# A nanobody against a UPF0033 domain-containing protein

The nanobody covered a largely acidic surface of its target, a UPF0033 domain-containing protein. On one side of this surface, a loop carrying aspartates and a tyrosine led into a strand. On the other, a helix ended in a loop and strand with further exposed carboxylates.

Target sequence: MENESGEPDYDQELDTRGLYCPEPLFEVRNLSETLEVGDCFKVIADDPAAEEDLKRWAKRTETKLVEFQKDGEDLIFYFKKMK

Starting nanobody: QVQLVESGGGLVQPGGSLRLSCVASGFEISNNYRYGMGWFRQAPGKEREGLSRIKSGYRGTTSYSDSVKGRFTISRDNAKNTVYLQMNSLKPEDTAVYYCARLLYLTRYEWAVDYWGQGTQVTVSS

In silico complex, binder last:
């Protein structure tokens, strides 16, 4: 489901800009541990390494990457917790 | 520095209603997944008891103790950084000091209080 702006809906937003590998990944993992199955969350990062790190983490944990966007230096991920 | 300031306590007759407010400063109540907010109370001679909590995030998942479910409602106003406890159908046994608290979540099942408010007295009496 998308909101009025065309952005996927989410319950939590996590801004990791200014953090560098491995810190964005640690924040995302910790957030995921507090969520229920089916919850959606948005992650913003500006460390170029986060794209590969978070995509691999999502694959490994079977977390759905609903959408990925680049906006200038910002990397924007929309995830859904599947299990 | 983190600060929680409760208000809205007072004397009320049985069956009445009261709304408590808790203004938070030094952090945002809704934008950090580690945090939630809760209401607790302590009657004279009794241990402090958890009443209700609300998680961060846009959905703001709530939970209630059996002793207050159906009578009390937790809510928040993110723009005012404020949490509320609406208390209806008050009874003499609801007489206590009521505390706002910030909760620190480790997992969806594990949390602890890391900051307490100063408390506000609620007295339900004829």
């Amino acid at each position: 489901m998308e909101n009025e702006s065309g952005e996927p809906d989410y319950d939590q937003e996590l801004d990791t800009r200014g953090l560098y590998c491995p810190e964005p990944l640690f924040e995302v993992r910790n957030l995921s541990e507090t969520l229920e199955v089916g919850d959606c969350f948005k992650v913003i990062a500006d460390d170029p390494a986060a794209e590969e790190d978070l995509k691999r983490w999502a694959k490994r944990t079977e977390t759905k990457l609903v959408e990925f966007q680049k906006d200038g230096e910002d990397l924007i991920f929309y995830f859904k917790k599947m299990k | 520095q983190v600060q929680l300031v409760e208000s809205g306590g007072g004397l009320v007759q049985p069956g009445g209603s009261l709304r408590l407010s808790c203004v938070a400063s030094g952090f945002e109540i809704s934008n950090n997944y580690r945090y939630g907010m809760g209401w607790f109370r302590q009657a004279p001679g009794k241990e402090r008891e958890g009443l209700s909590r609300i998680k961060s995030g846009y959905r703001g998942t709530t939970s209630y103790s059996d002793s207050v479910k159906g009578r009390f409602t937790i809510s928040r106003d993110n723009a005012k950084n404020t949490v509320y406890l609406q208390m209806n159908s008050l009874k003499p046994e609801d007489t206590a000091v009521y505390y706002c608290a910030r909760l620190l979540y480790l997992t969806r099942y594990e949390w602890a209080v890391d900051y307490w408010g100063q408390g506000t007295q609620v007295t339900v009496s004829s």

All structures and binding effects described here came from computation, and none was measured. Residues are numbered sequentially along each chain, without an antibody numbering scheme.

In the starting model, the binder's CDR1 loop laid Y33 against the target helix. CDR2 ran alongside target Y10, D11 and Q12 and reached T34 and D39, while CDR3 placed R108 at the end of the helix. Each trial altered the best design so far, called the template.

## The rim of the interface and the CDR2 turn

Trial 1 made the substitution T61→R in CDR2, where the threonine had no lasting contact with the target. Carrying it, the binder was predicted to bind better than the starting design. The arginine lay against target E36 and formed a salt bridge with D39, so its length and positive charge probably let it use acidic groups beyond a threonine's reach. R61 entered the template.

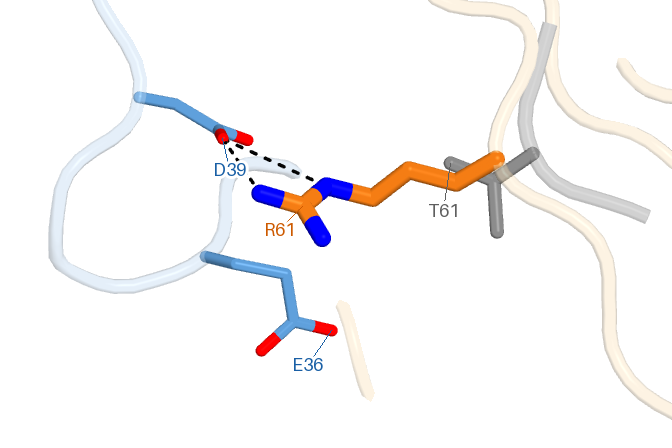
T61→R is shown near target E36 and D39, with the old side chain gray, the new one orange and the target's residues blue. In every panel, a dashed line is a polar contact in that particular model; only those that persist from model to model count as bonds in the text.

Trial 2 combined Y58→N in CDR2 with T107→Y in CDR3. Y58 had rested against target D11, their backbones hydrogen-bonded, and T107 had only grazed target E33 and T34. Bearing both substitutions, the binder was predicted to bind far less strongly, and the template was retained. The variant could not be placed reliably on the target, so its contacts offered no explanation and neither change could be singled out.

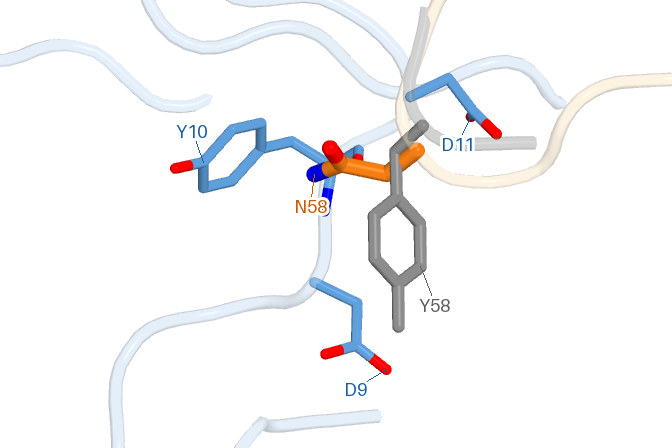
Y58→N is shown with target D9, Y10 and D11.

Trial 3 introduced E28→S and N32→D in CDR1, where neither original residue steadily touched the target. Given this pair, the variant was expected to surpass the template in binding, and both were carried forward. D32 brushed target Q12 and binder Y58 gained a backbone hydrogen bond to target D11, while binder R34 lost its salt bridge to target E27. These mixed shifts did not clearly explain the gain or assign it to either substitution.

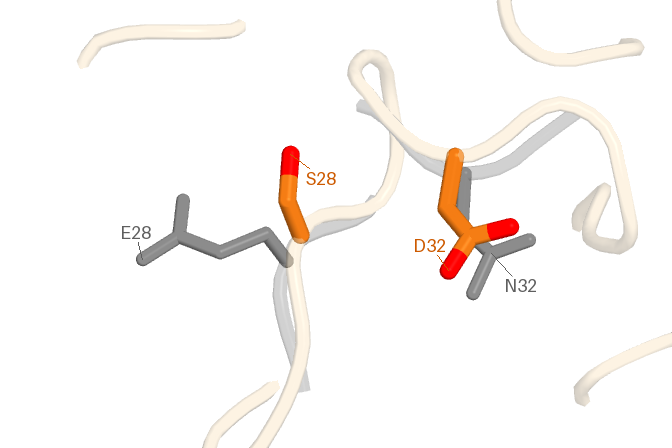
N32→D and E28→S are shown, with no target residue near enough to be drawn.

Trial 4 made G57→L and G60→A in CDR2. Both glycines had lightly touched target D11, and G57 also Q12. With these substitutions, predicted affinity fell sharply, and the glycines stayed. No dependable binding geometry emerged. Glycine fits tight spaces and allows backbone angles that other residues resist, so either new side chain may have distorted the turn.

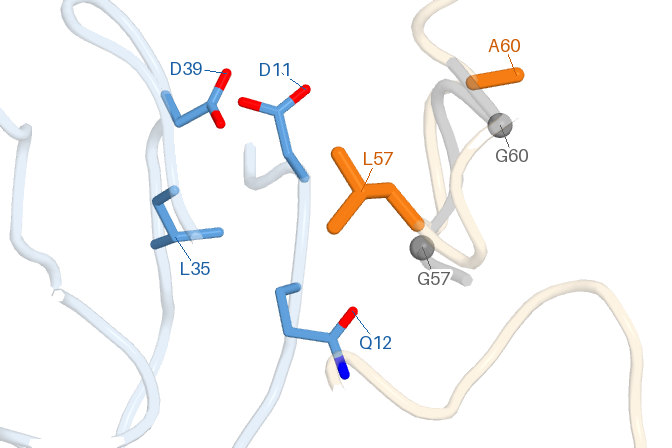
G57→L and G60→A are shown with target D11, Q12, L35 and D39.

## The aspartate loop and the end of the helix

Trial 5 tested Y58→R, replacing a tyrosine that leaned on target D11 and held it through backbone hydrogen bonds. Carrying the arginine, the binder improved on the template in computed binding. R58 preserved those contacts, added a salt bridge to target D9, and lay along Y10 while hydrogen-bonding to its backbone. Arginine probably suited the site because its long stem could pack as the ring had while its charged tip reached a carboxylate. R58 joined the template.

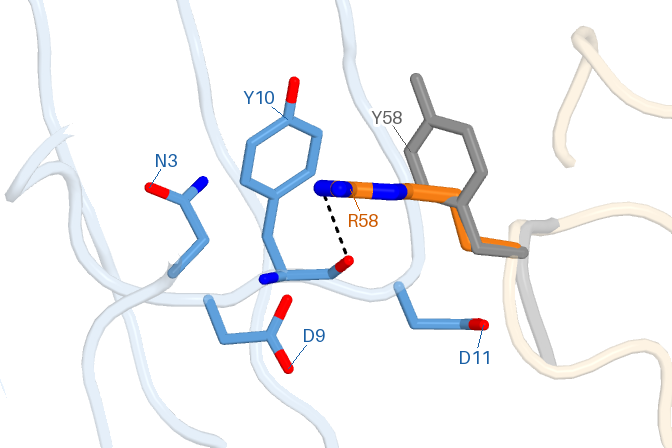
Y58→R is shown with target N3, D9, Y10 and D11.

Trial 6 paired R58→F with R108→W. R58 had engaged target D9, Y10 and D11, while R108 had a backbone hydrogen bond with target E33, contact with T34 and a salt bridge to E36. Bearing the two aromatic residues, the binder was modelled as binding much less strongly, and neither was kept. Both rings lay against the target and the backbone-to-backbone bonds survived, but the salt bridges from these positions vanished. Packing apparently could not replace charge pairing, even though binder R61 gained a bridge to target E36. The cost of each substitution was not separated.

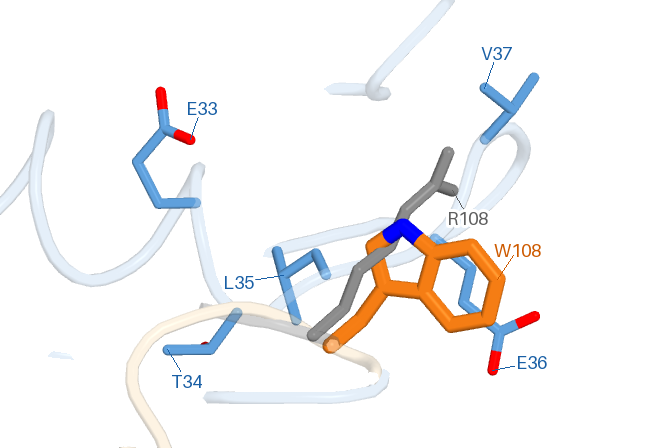
R108→W is shown with target E33, T34, L35, E36 and V37.

## Between the strand and the helix

Trial 7 made G57→Q at the glycine that skimmed target D11 and Q12. Given this substitution, the variant was expected to fall far short of the template in binding, and it was set aside. The glutamine hydrogen-bonded to target D39, but binder S56 lost its hydrogen bonds to target Q12, and binder K55 no longer rested against target T34. Making room for a side chain seems to have displaced neighbors whose contacts were worth more than the new bond.

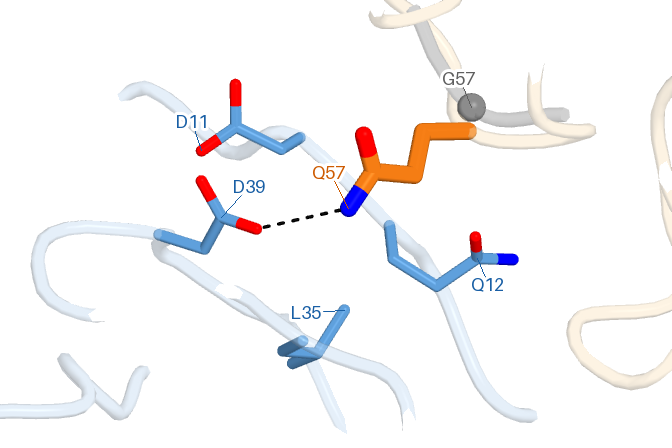
G57→Q is shown with target D11, Q12, L35 and D39.

Trial 8 tested Y33→D in CDR1. In the template, this tyrosine nestled among target Q12, L14, N30, L31 and T34 and hydrogen-bonded to E27. With aspartate there, affinity was predicted to drop steeply, so Y33 remained. The variant had no trustworthy placement on the target. A short, charged side chain would probably leave this partly hydrophobic patch uncovered and bring negative charge to an already acidic surface.

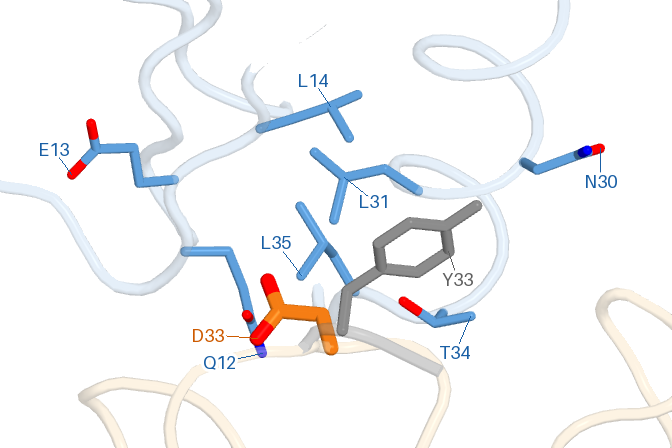
Y33→D is shown with the variant laid onto the earlier design's pose, among target Q12, E13, L14, N30, L31, T34 and L35.

Trial 9 combined D32→G with K55→E. D32 had made only glancing contact with target Q12, whereas K55 lay against target T34 and hydrogen-bonded to its backbone. Carrying both, the binder was severely impaired in predicted binding, and the template stood. Its position on the target was uncertain. Glutamate cannot donate a hydrogen bond as lysine does and may have been repelled by the target's acids, although a more flexible CDR1 could also have contributed.

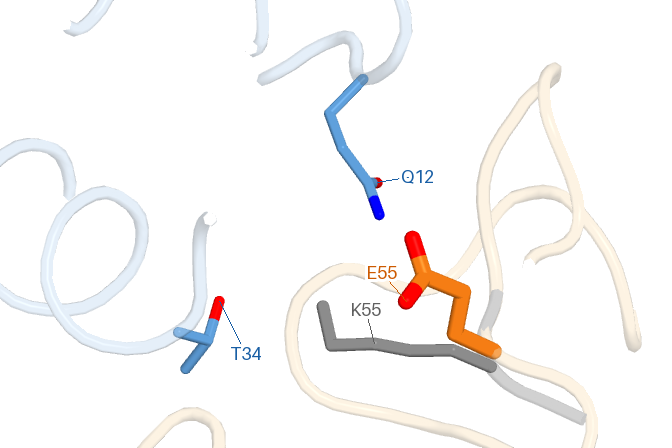
K55→E is shown with target Q12 and T34.

## CDR2 and CDR3 along the acidic surface

Trial 10 introduced G60→N and R108→Y. G60 had just reached target D11, and R108 had contacted target E33 and T34 and paired with E36. Bearing these substitutions, the binder was computed to bind less strongly, and both were dropped. N60 made no stable contact. Y108 kept the backbone bond to target E33 and touched E36 without a salt bridge, while binder K55 lost its hydrogen bond to target T34. New bonds from binder R59 to target D11 and binder Y109 to target E36 apparently did not compensate, though either substitution could have caused the decline.

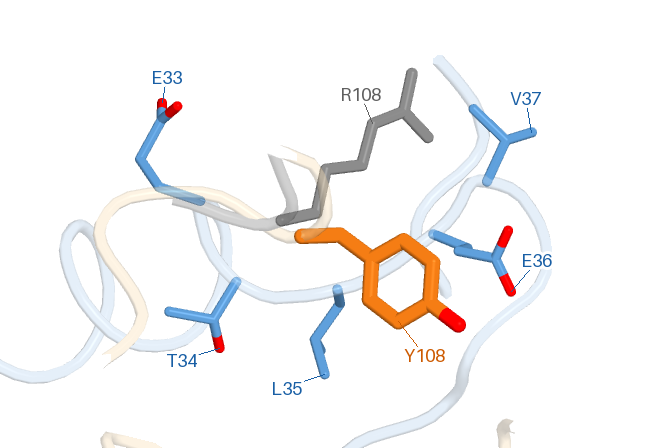
R108→Y is shown with target E33, T34, L35, E36 and V37.

Trial 11 made S56→E, replacing a serine that held target Q12 through both its backbone and its side chain. Given the glutamate, the variant was expected to bind far more weakly than the template, which kept its serine. E56 still hydrogen-bonded to target Q12, but the backbone bond was gone, and binder Y33 drew away from target Q12 and T34. The longer, charged side chain probably disturbed a close fit that serine allowed.

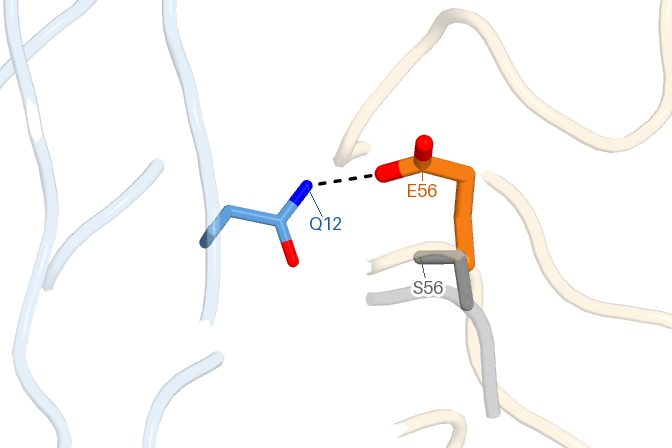
S56→E is shown with target Q12.

Trial 12 paired G57→R with R61→K. The glycine had sat at the edge of target D11 and Q12, and R61 had lain against target E36 while bridging to D39. With this pair, predicted affinity decreased greatly, and the variant was discarded. No reliable complex was obtained. The result was consistent with a need for glycine at position 57, even when the replacement's charge complemented the target, but the lysine's share was unknown.

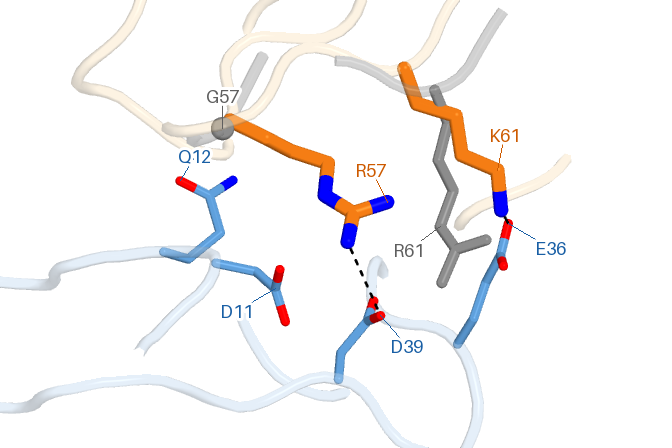
G57→R and R61→K are shown with target D11, Q12, E36 and D39.

Trial 13 combined R58→H with L106→F. R58 had stretched along target D9, Y10 and D11, while L106 in CDR3 had only brushed target E33 and T34. Carrying these changes, the binder was much poorer in modelled binding, and the template was unchanged. The binding arrangement was too uncertain to read. Histidine is shorter than arginine and mostly neutral, so it would probably forfeit the bridge to target D9, but the phenylalanine might also have interfered.

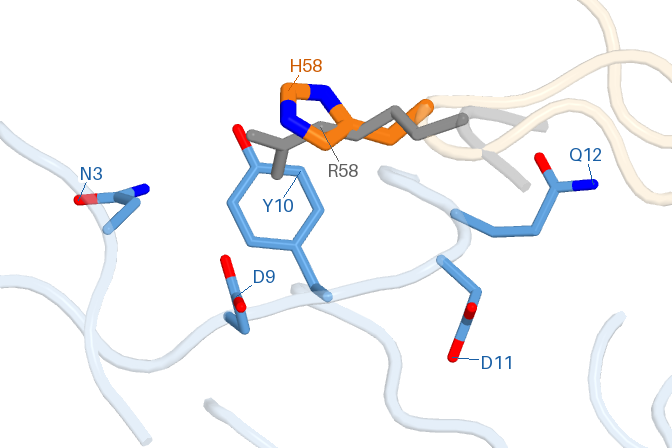
R58→H is shown with target N3, D9, Y10, D11 and Q12.

Trial 14 tested R58→N alone, again replacing the partner of target D9. Bearing asparagine, the binder was predicted to bind less strongly, so arginine was retained. N58 still hydrogen-bonded to the backbones of target Y10 and D11, but it lacked the salt bridge to D9 and the packing against Y10. Binder R59 exchanged its backbone bond to target D11 for a salt bridge. Together with trial 5, this suggested that arginine's charge and reach added something beyond the backbone contacts.

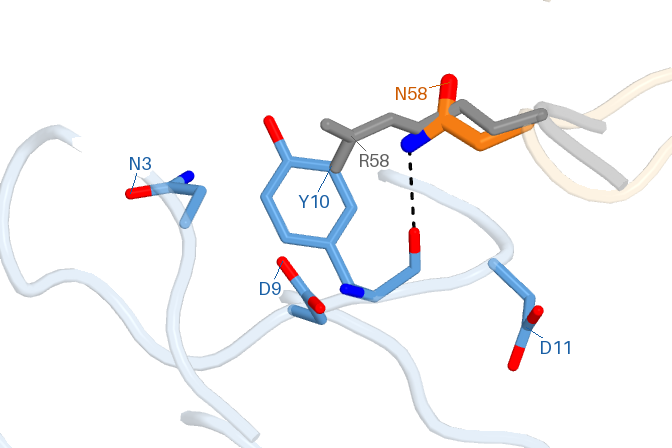
R58→N is shown with target N3, D9, Y10 and D11.

## The helix face around target T34

Trial 15 made K55→G and L106→Y. K55 had rested on target T34 and bonded to its backbone, and L106 had made marginal contact with target E33 and T34. Given both, the variant was expected to fall well below the template in binding, and it was not pursued. Neither new residue steadily touched the target, and binder R58 and R59 lost backbone hydrogen bonds to target D11. Removing the lysine may have loosened CDR2, although the large loss could not be assigned to it alone.

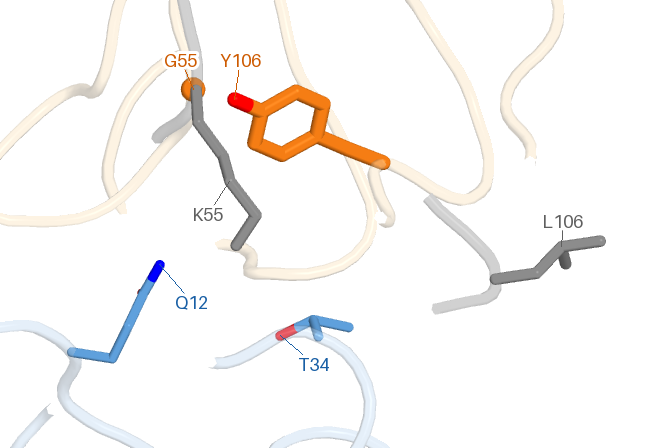
K55→G and L106→Y are shown with target Q12 and T34.

Trial 16 introduced Y33→L at the tyrosine that spanned the target's strand and helix, from Q12 and L14 to N30, L31 and T34. With leucine, affinity was predicted to decline sharply, and the tyrosine stayed. The variant could not be positioned with confidence. Taken with the aspartate result, this implied that hydrophobicity alone was insufficient: the site probably favored the broad ring, its hydrogen bond to target E27, or both.

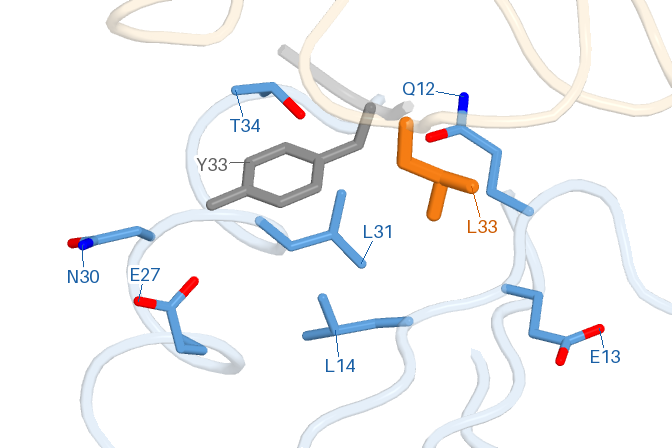
Y33→L is shown with target Q12, E13, L14, E27, N30, L31 and T34.

Trial 17 combined K55→G with R61→S, replacing the lysine on target T34 and the arginine on target E36 and D39. Carrying both, the binder was greatly weakened in predicted binding, and neither was adopted. The small replacements made no lasting target contact. Binder S56 also lost its backbone bond to target Q12, and binder R108 its salt bridge to target E36. The two basic residues may therefore have helped seat the surrounding interface, in proportions this trial could not resolve.

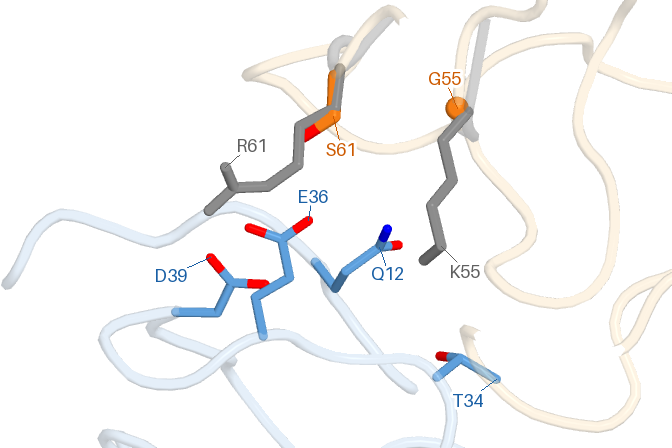
K55→G and R61→S are shown with target Q12, T34, E36 and D39.

Trial 18 tested Y105→N in CDR3, where the tyrosine had scarcely touched target T34. Bearing this substitution, the binder was computed to bind far less strongly, and Y105 was kept. N105 settled against target T34, yet binder K55 lost its packing there and binder Y33 lost its contact with target Q12. The tyrosine's direct contact was too slight to explain the result, so its ring may have supported neighboring binder residues.

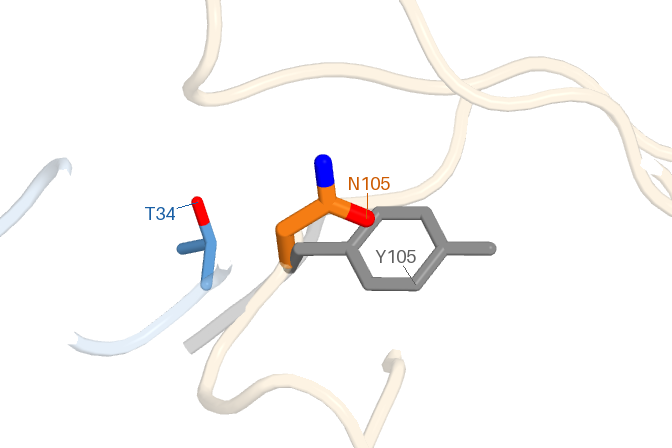
Y105→N is shown with target T34.

## The whole interface

The best design overall was the template established in trial 5, carrying E28→S, N32→D, Y58→R and T61→R. It was predicted to bind far better than the starting nanobody, and its interface was modelled with confidence.

Final nanobody: QVQLVESGGGLVQPGGSLRLSCVASGFSISNDYRYGMGWFRQAPGKEREGLSRIKSGRRGRTSYSDSVKGRFTISRDNAKNTVYLQMNSLKPEDTAVYYCARLLYLTRYEWAVDYWGQGTQVTVSS

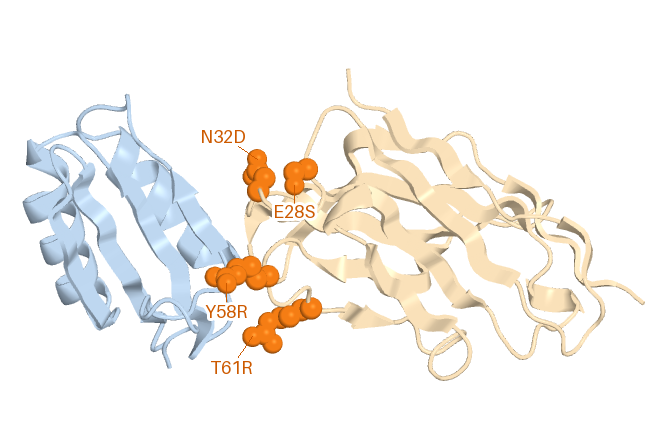
The final complex is shown with the target pale blue, the binder pale orange and the side chains that differ from the start as orange spheres.

The predictions favored long, positively charged side chains facing the target's carboxylates: binder R58 at target D9, binder R61 at target D39 and binder R108 at target E36, although R108 was only changed alongside other residues. Binder R59 also paired with target D39 but was never varied. Between strand and helix, the favored binder had tyrosine at 33 to cover the partly hydrophobic patch, a small serine at 56 to hydrogen-bond with target Q12, and probably lysine at 55 to hold target T34.

The predictions also favored binder residues with little direct contact, namely glycine at 57, tyrosine at 105, the S28 and D32 pair and, less certainly, glycine at 60. They argued against adding side chains at the CDR2 glycines, placing acids at binder positions 33, 55 or 56, shrinking the tyrosines at 33 and 105, or exchanging the salt-bridging arginines for neutral residues.